Researcher: The target is a DUF503 domain-containing protein, with this sequence: MYVGTIKIYLVANWVHSLKEKRMIIKSLASKVRNKFNVSIAEIGNQDLHQSIVLGIACIGSDYVYADNIIEDVLNFIEKSTDAYVSNVEKEIISL

The starting antibody Fv, numbered sequentially along each chain, is: VH: QVQLVQSGAEVKKPGASVKVSCKASGYTFLDFAINWMRQAPGQGLEWMGWIRPADGKTTYADKFQGRVTFTLDTSISTAYMELSRLRSDDTAVYYCARRAFSDDGDYPPLAIWGQGTLVTVSS VL: DVVMTQSPLSLPVTLGQPASISCRSSQSLLDNDGDSYLHWYLQKPGQSPQLLIYLASNRVSGVPDRFSGSGSGTDFTLKISRVEAEDVGVYYCMQDFHFPYTFGQGTKLEIK

Backbone model:
């Protein structure tokens, strides 16, 4: 089986508080969970209000299926938020 | 004071293109995406897509894909919407808008709208 | 695309009487924390749309308290407790939970 993972680094320059950041993350994570069968969480920079690090994981029976889900999630996130993607770290793991 | 000020009304023939401007003031232009909507006479609002000034990323609603282009001139804090191969059913008021947090830092809906630009497409 | 269906499409109201506008979404707008991503706009004659209510029930600062929003998931209601002359215009519901963002057809409120 394969585990698809991606870390997505987002910058939200208009955010002035951790409360505002959490509302952006909540909205985005809810949209992703509604559309995709994946796990998603904030995994870094929790104390930085203009920096968001999201971790996403999925399970697939083959490499291509897991990779397609991860790419679809990335594309969806890029369309669903005013925050811009500054970096992406993708890994598909055989277990 | 946050404002979006749009260019004036335009009259075009079928097959032409139109470019509507949206000049932002009172905030850091790179911080917020500019959304584009339109409203045909006697009809409701349609969301056309958006552009993020920080990286230039664009998202277009499927209906407009291939005919609409969003661009920026960040030196004058201005967004542009260009619609090509105009048809008579493209006659509409075109709006730009951006999100704004509430005073409580709550969810940022589309709260700041330009005044609208009438585009008339006729033979 | 998510279809937003408003009812009624035309709403003649006597001054001082209540008004109620329904909006139904073809898909749930509810997130895991209980917020529904449904917003209400008023477009007064000759003006651009103005936001009245966001996340189903939160009144924008400066909007009179005679406006209230309720509902969750797929069924939403905007109420005006006592209609005034300045309330004339077209009311739109709008969702931004699903891509692409979509608006209802509008409800034209008129004084009869």

Modeller: The structures and binding effects discussed here may be plausible, but all are computed and none is measured.

Researcher: What does heavy-chain R52→M + light-chain N32→T do to the starting design?

Modeller: The pair is predicted to be deleterious. Heavy-chain R52, in CDR-H2, hydrogen-bonds to the backbone of target E78, T81 and A83. Methionine cannot donate those bonds, and it lies against target D47 and L48 in a different pose. In CDR-L1, light-chain N32 only grazes target S30 and R33, and threonine has no lasting contact. Losing the arginine is the likelier cause, though neither change is isolated.

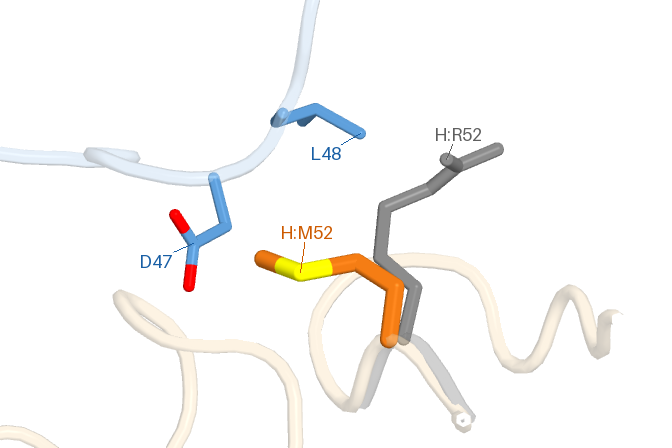
Heavy-chain R52→M near target D47 and L48, with the old binder laid onto the new pose, the old side chain gray, the new one orange and target residues blue. Throughout, dashed lines are the polar contacts of just the one model drawn; the text counts only contacts that most of the models share.

Researcher: What about heavy-chain F32→L?

Modeller: That is predicted to be beneficial, and the design becomes the current lead. Phenylalanine at this CDR-H1 position touches target W14. Leucine keeps that contact and adds target D82, which also gains a hydrogen bond from the heavy-chain A33 backbone. The smaller hydrophobic side chain may let the loop settle closer, although heavy-chain F101 loses touch with target E20 and I24.

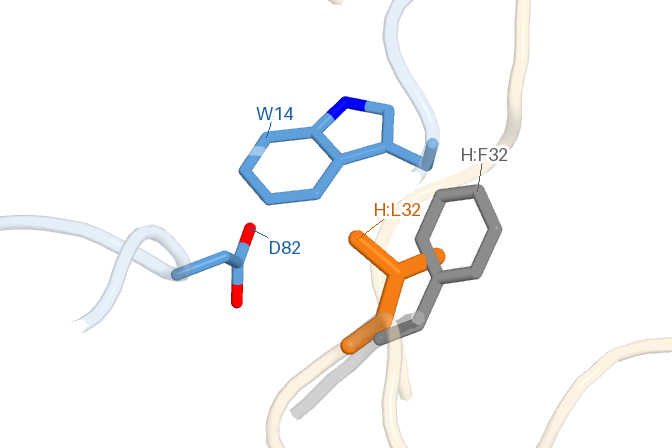
Heavy-chain F32→L beside target W14 and D82.

Researcher: And adding heavy-chain P108→L + light-chain F99→L?

Modeller: Together they are predicted to be beneficial, so both join the current lead. Light-chain residue 99, in CDR-L3, shifts from target K79 and S80 to F76 and K79, giving leucine a hydrophobic partner. Heavy-chain residue 108, in CDR-H3, has no stable contact before or after, but heavy-chain F101 now reaches target V15, E20 and I24. Some contacts go, including the salt bridge from heavy-chain R99 to target D82. Better nonpolar packing may outweigh the losses, but neither change can take the credit alone.

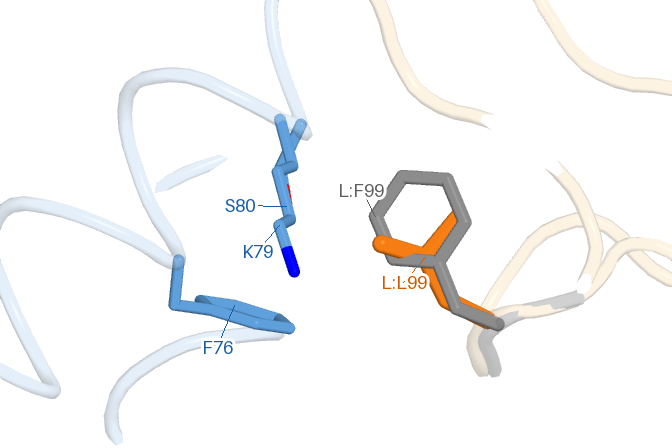
Light-chain F99→L with target F76, K79 and S80.

Researcher: How does light-chain F97→W fare?

Modeller: It is predicted to be deleterious and is dropped. Either ring at this CDR-L3 position rests on target S30, K31 and N34, so the contacts do not explain the difference.

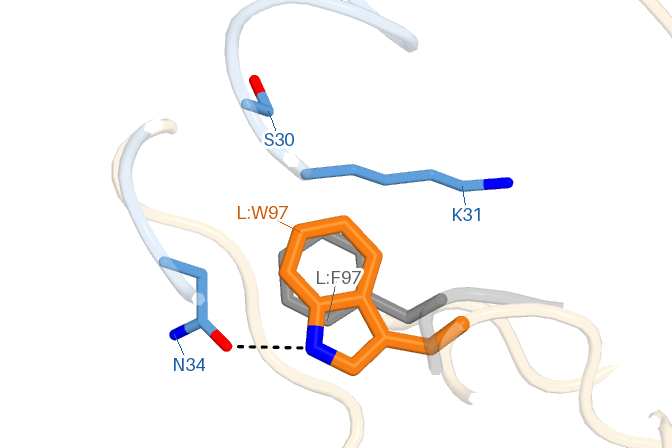
Light-chain F97→W beside target S30, K31 and N34.

Researcher: What happens with heavy-chain R99→K + light-chain F97→W?

Modeller: This design is predicted to be strongly deleterious. In CDR-H3, heavy-chain R99 sits near the like charge of target K31, whereas lysine forms a salt bridge with target D82, which looks attractive. However, the tryptophan now misses target N34, heavy-chain F101 loses target V15, and light-chain D31 loses its hydrogen bond to target S30. Since the tryptophan alone costs less, the lysine probably adds harm, at least in this combination.

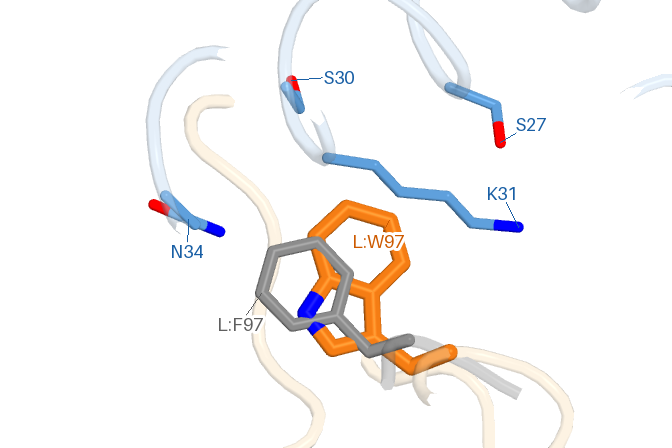
Light-chain F97→W with target S27, S30, K31 and N34.

Researcher: And heavy-chain D104→N?

Modeller: The prediction is neutral, so the current lead stands. Both residues at this CDR-H3 position make a backbone hydrogen bond to target K19, which presumably has little need of the negative charge.

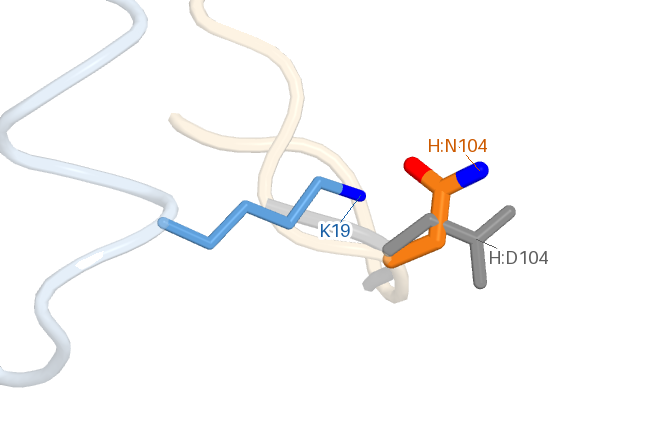
Heavy-chain D104→N next to target K19.

Researcher: What comes of heavy-chain W50→D?

Modeller: A strongly deleterious effect is predicted. This CDR-H2 tryptophan lies against target K79 and hydrogen-bonds to its backbone. With aspartate, the antibody cannot be placed reliably on the target. A short acidic side chain offers neither the broad ring nor its hydrogen-bond donor, and either loss could matter.

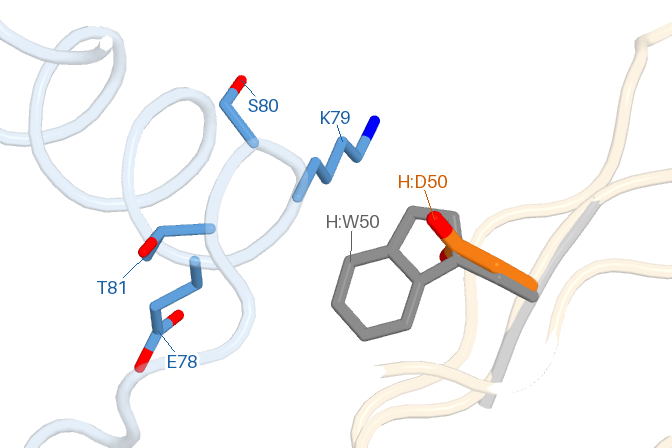
Heavy-chain W50→D laid onto the earlier design's pose, with target E78, K79, S80 and T81.

Researcher: What about heavy-chain P109→V?

Modeller: This change is predicted to be beneficial and enters the current lead. Neither residue holds a contact with the target, but the surrounding CDR-H3 contacts shift. Heavy-chain L108 now meets target W14 and heavy-chain R99 regains its salt bridge with target D82, while heavy-chain Y107 gives up contacts with target I24 and D82. Removing proline's backbone constraint may let the loop seat its other side chains better.

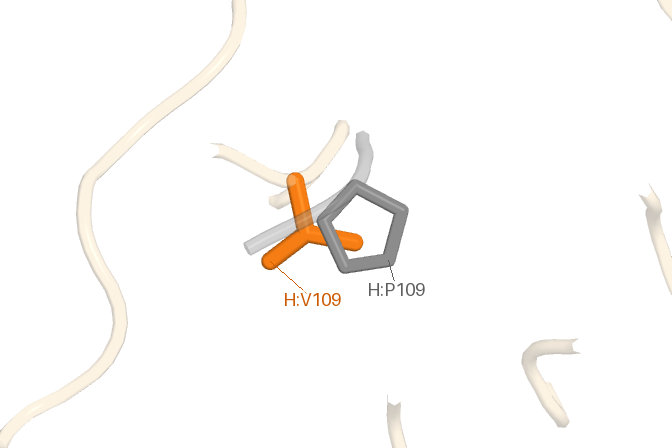
Heavy-chain P109→V, with no target residue close enough to draw.

Researcher: How does light-chain H98→G compare?

Modeller: It is predicted to be neutral and is not kept. The CDR-L3 histidine only brushes target N34, so glycine, with no stable contact, probably gives up little. Heavy-chain D106 gains a salt bridge with target K19, and heavy-chain Y107 gains contacts with target S27 and K31, without a clear net benefit.

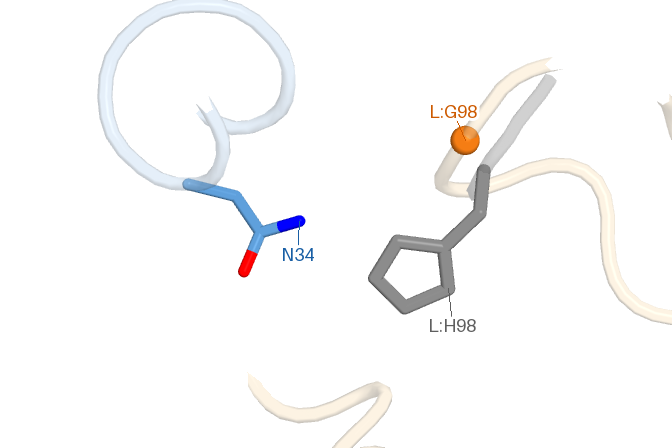
Light-chain H98→G near target N34.

Researcher: And heavy-chain R52→Y + heavy-chain F101→R?

Modeller: That combination is predicted to be strongly deleterious, and no dependable pose emerges. In the current lead, heavy-chain R52 bonds to the backbone of target E78 and T81, while heavy-chain F101, in CDR-H3, nestles among target W14, E20 and I24. The design removes the arginine's donors and puts a charge at a largely hydrophobic contact, and this pair cannot separate those effects.

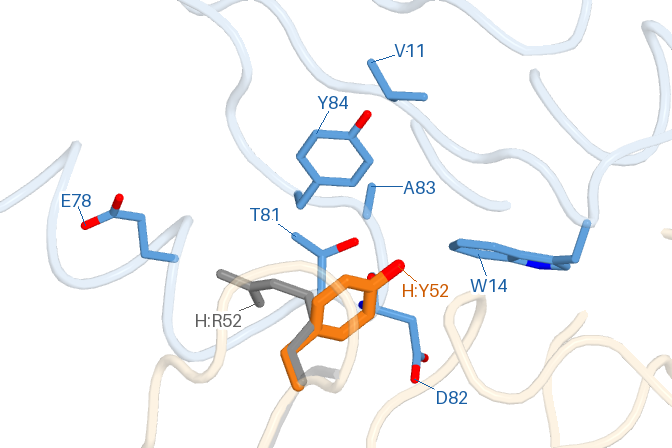
Heavy-chain R52→Y laid onto the earlier design's pose, with target residues including W14, E78, T81, D82 and Y84.

Researcher: What does light-chain F97→L do?

Modeller: Leucine here is predicted to be deleterious. It keeps target K31 and N34 but loses S30, and a new hydrogen bond from light-chain H98 to target N34 does not make up the difference. With tryptophan also disfavored, phenylalanine seems to have the size and shape that suit this helical surface.

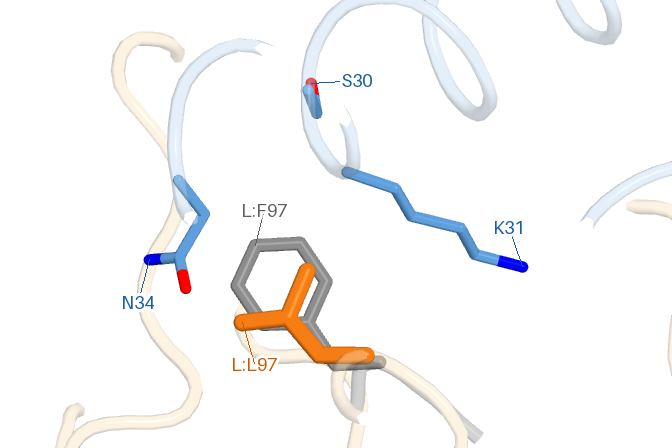
Light-chain F97→L beside target S30, K31 and N34.

Researcher: What about heavy-chain R52→S?

Modeller: It is predicted to be strongly deleterious, leaving the antibody's placement uncertain. Serine can hydrogen-bond, but it is probably too short to reach the backbone of target E78 and T81 or to lie along target D82, A83 and Y84 as arginine does.

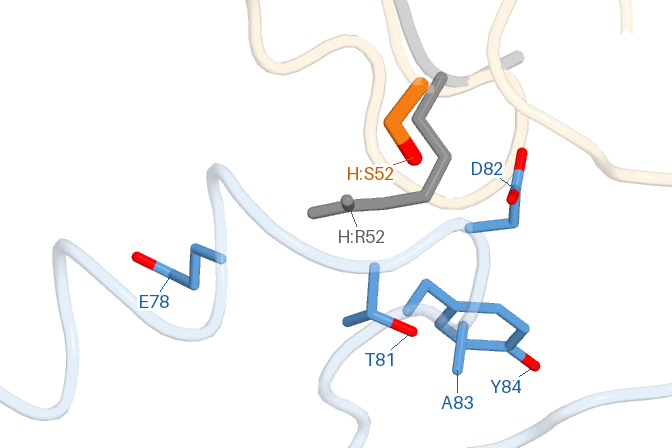
Heavy-chain R52→S laid onto the earlier design's pose, with target E78, T81, D82, A83 and Y84.

Researcher: And heavy-chain D104→K?

Modeller: Reversing the charge is predicted to be neutral, and aspartate stays. The backbone hydrogen bond to target K19 persists with lysine, as it does with asparagine. Acidic, uncharged and basic residues all fare alike, suggesting that the side chain contributes little.

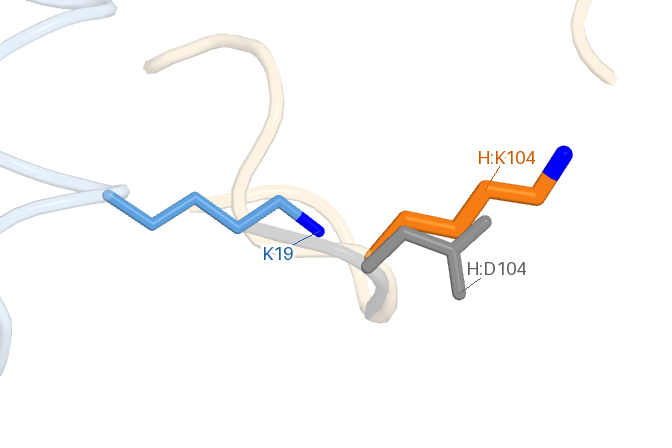
Heavy-chain D104→K next to target K19.

Researcher: How does heavy-chain L32→A turn out?

Modeller: The prediction is deleterious, so leucine remains. Alanine loses target W14 and scarcely reaches target D82, although heavy-chain D106 picks up a salt bridge with target K19. Given the phenylalanine comparison, this site appears to prefer a medium-sized side chain that fills the space without crowding it.

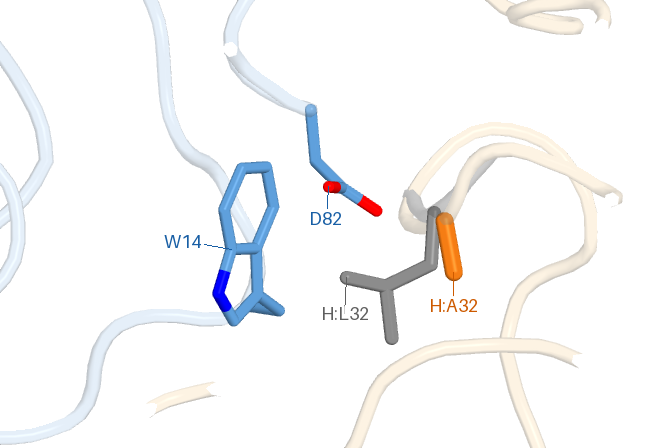
Heavy-chain L32→A with target W14 and D82.

Researcher: What happens with heavy-chain L108→K?

Modeller: That change is predicted to be strongly deleterious. Leucine leans on target W14, whereas lysine finds no lasting partner, and heavy-chain F101 also loses target I24. A charged group, which is costly to shield from water, may unsettle this hydrophobic cluster.

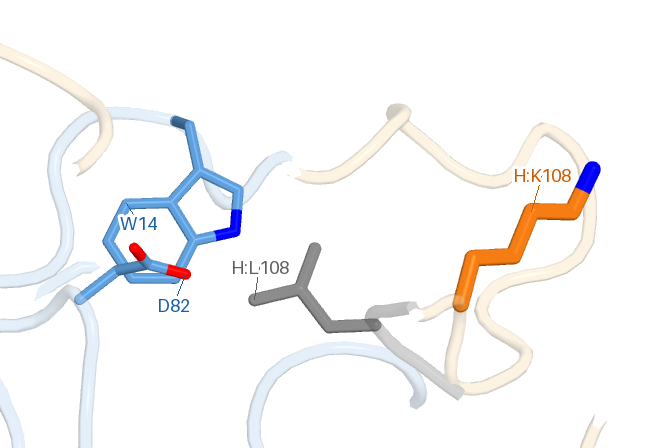
Heavy-chain L108→K near target W14 and D82.

Researcher: And heavy-chain T59→Y + heavy-chain G105→Y?

Modeller: The two together are predicted to be deleterious. The CDR-H2 tyrosine at heavy-chain 59 touches target K79, as threonine does. Heavy-chain G105, in CDR-H3, skims target K19, E20 and M23, and its replacement holds no contact. Despite some gains elsewhere, heavy-chain W50 trades target S80, T81 and D82 for E78. Added bulk may displace that tryptophan, but the responsible change is not isolated.

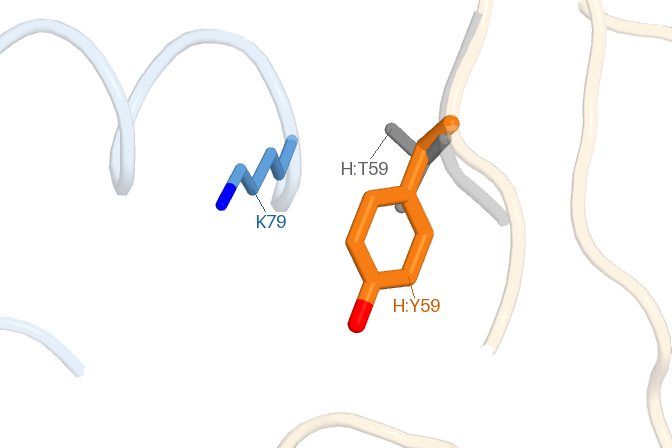
Heavy-chain T59→Y beside target K79.

Researcher: What about heavy-chain R52→Y by itself?

Modeller: Alone, it is predicted to be strongly deleterious, with no trustworthy pose. A rigid ring with a hydroxyl apparently cannot reproduce arginine's bonds to the backbone of target E78 and T81. This change could account for the earlier paired result, so the effect of heavy-chain F101→R remains unknown.

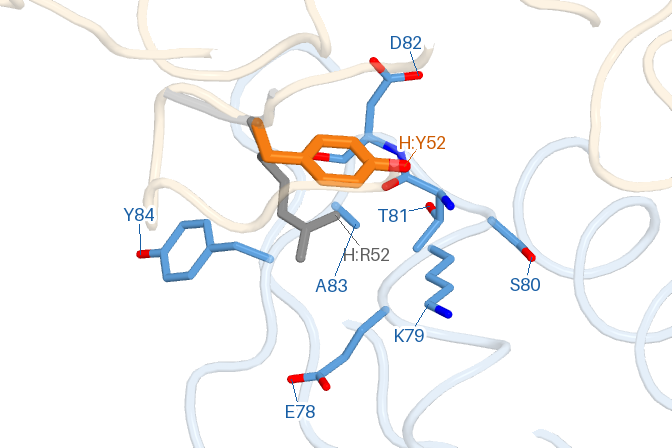
Heavy-chain R52→Y laid onto the earlier design's pose, with target E78 through Y84.

Researcher: How does heavy-chain D106→M fare?

Modeller: It is predicted to be neutral, leaving the current lead unchanged. This CDR-H3 aspartate hardly meets target M23, while methionine settles against it. The pairing is chemically reasonable, but the added contact brings no clear advantage.

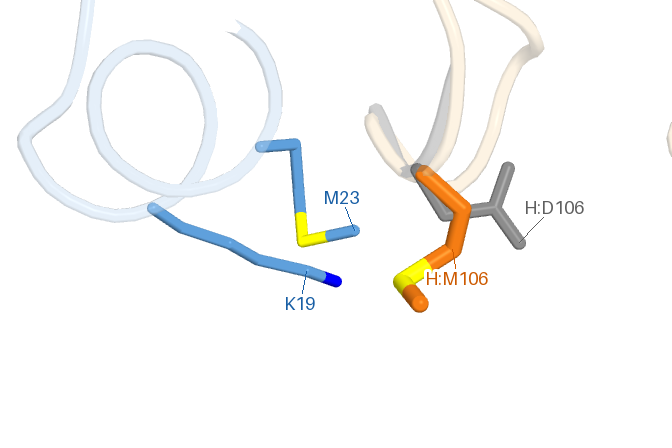
Heavy-chain D106→M with target K19 and M23.

Researcher: Which design is best overall?

Modeller: The one carrying heavy-chain F32→L + heavy-chain P108→L + heavy-chain P109→V + light-chain F99→L. Relative to the start, this set is predicted to be strongly beneficial, and its interface is modelled with confidence. Its sequence is: VH: QVQLVQSGAEVKKPGASVKVSCKASGYTFLDLAINWMRQAPGQGLEWMGWIRPADGKTTYADKFQGRVTFTLDTSISTAYMELSRLRSDDTAVYYCARRAFSDDGDYLVLAIWGQGTLVTVSS VL: DVVMTQSPLSLPVTLGQPASISCRSSQSLLDNDGDSYLHWYLQKPGQSPQLLIYLASNRVSGVPDRFSGSGSGTDFTLKISRVEAEDVGVYYCMQDFHLPYTFGQGTKLEIK

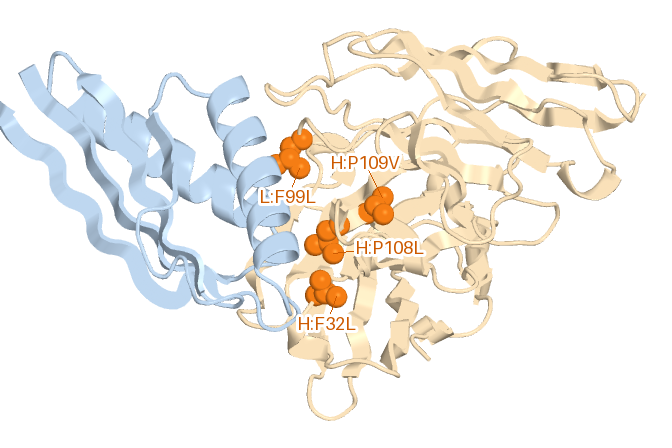
The whole final complex, with the target pale blue, the binder pale orange and side chains that differ from the start as orange spheres.

Researcher: So what does this target want from a binder?

Modeller: The predictions favor a firm hold on target E78 through Y84, with arginine at heavy-chain 52 and tryptophan at heavy-chain 50 supplying both surface contact and hydrogen bonds to the target backbone. Around target W14 they favor hydrophobic side chains, namely leucines at heavy-chain 32 and 108 alongside heavy-chain F101. Valine is preferred to proline at heavy-chain 109, probably through loop shape.

On the target's helices, they favor phenylalanine at light-chain 97 against target S30, K31 and N34. Leucine at light-chain 99 meets target F76 and K79, though its support comes from a paired change. Light-chain D31 and D35 form modelled salt bridges with target K26, but their importance is untested.

The predictions argue against replacing heavy-chain R52, putting a charge at heavy-chain 50 or 108, shrinking heavy-chain 32 to alanine, or resizing light-chain 97. The changes at heavy-chain 104 and 106 and light-chain 98 matter little, and an extra contact or salt bridge does not by itself mean stronger predicted binding.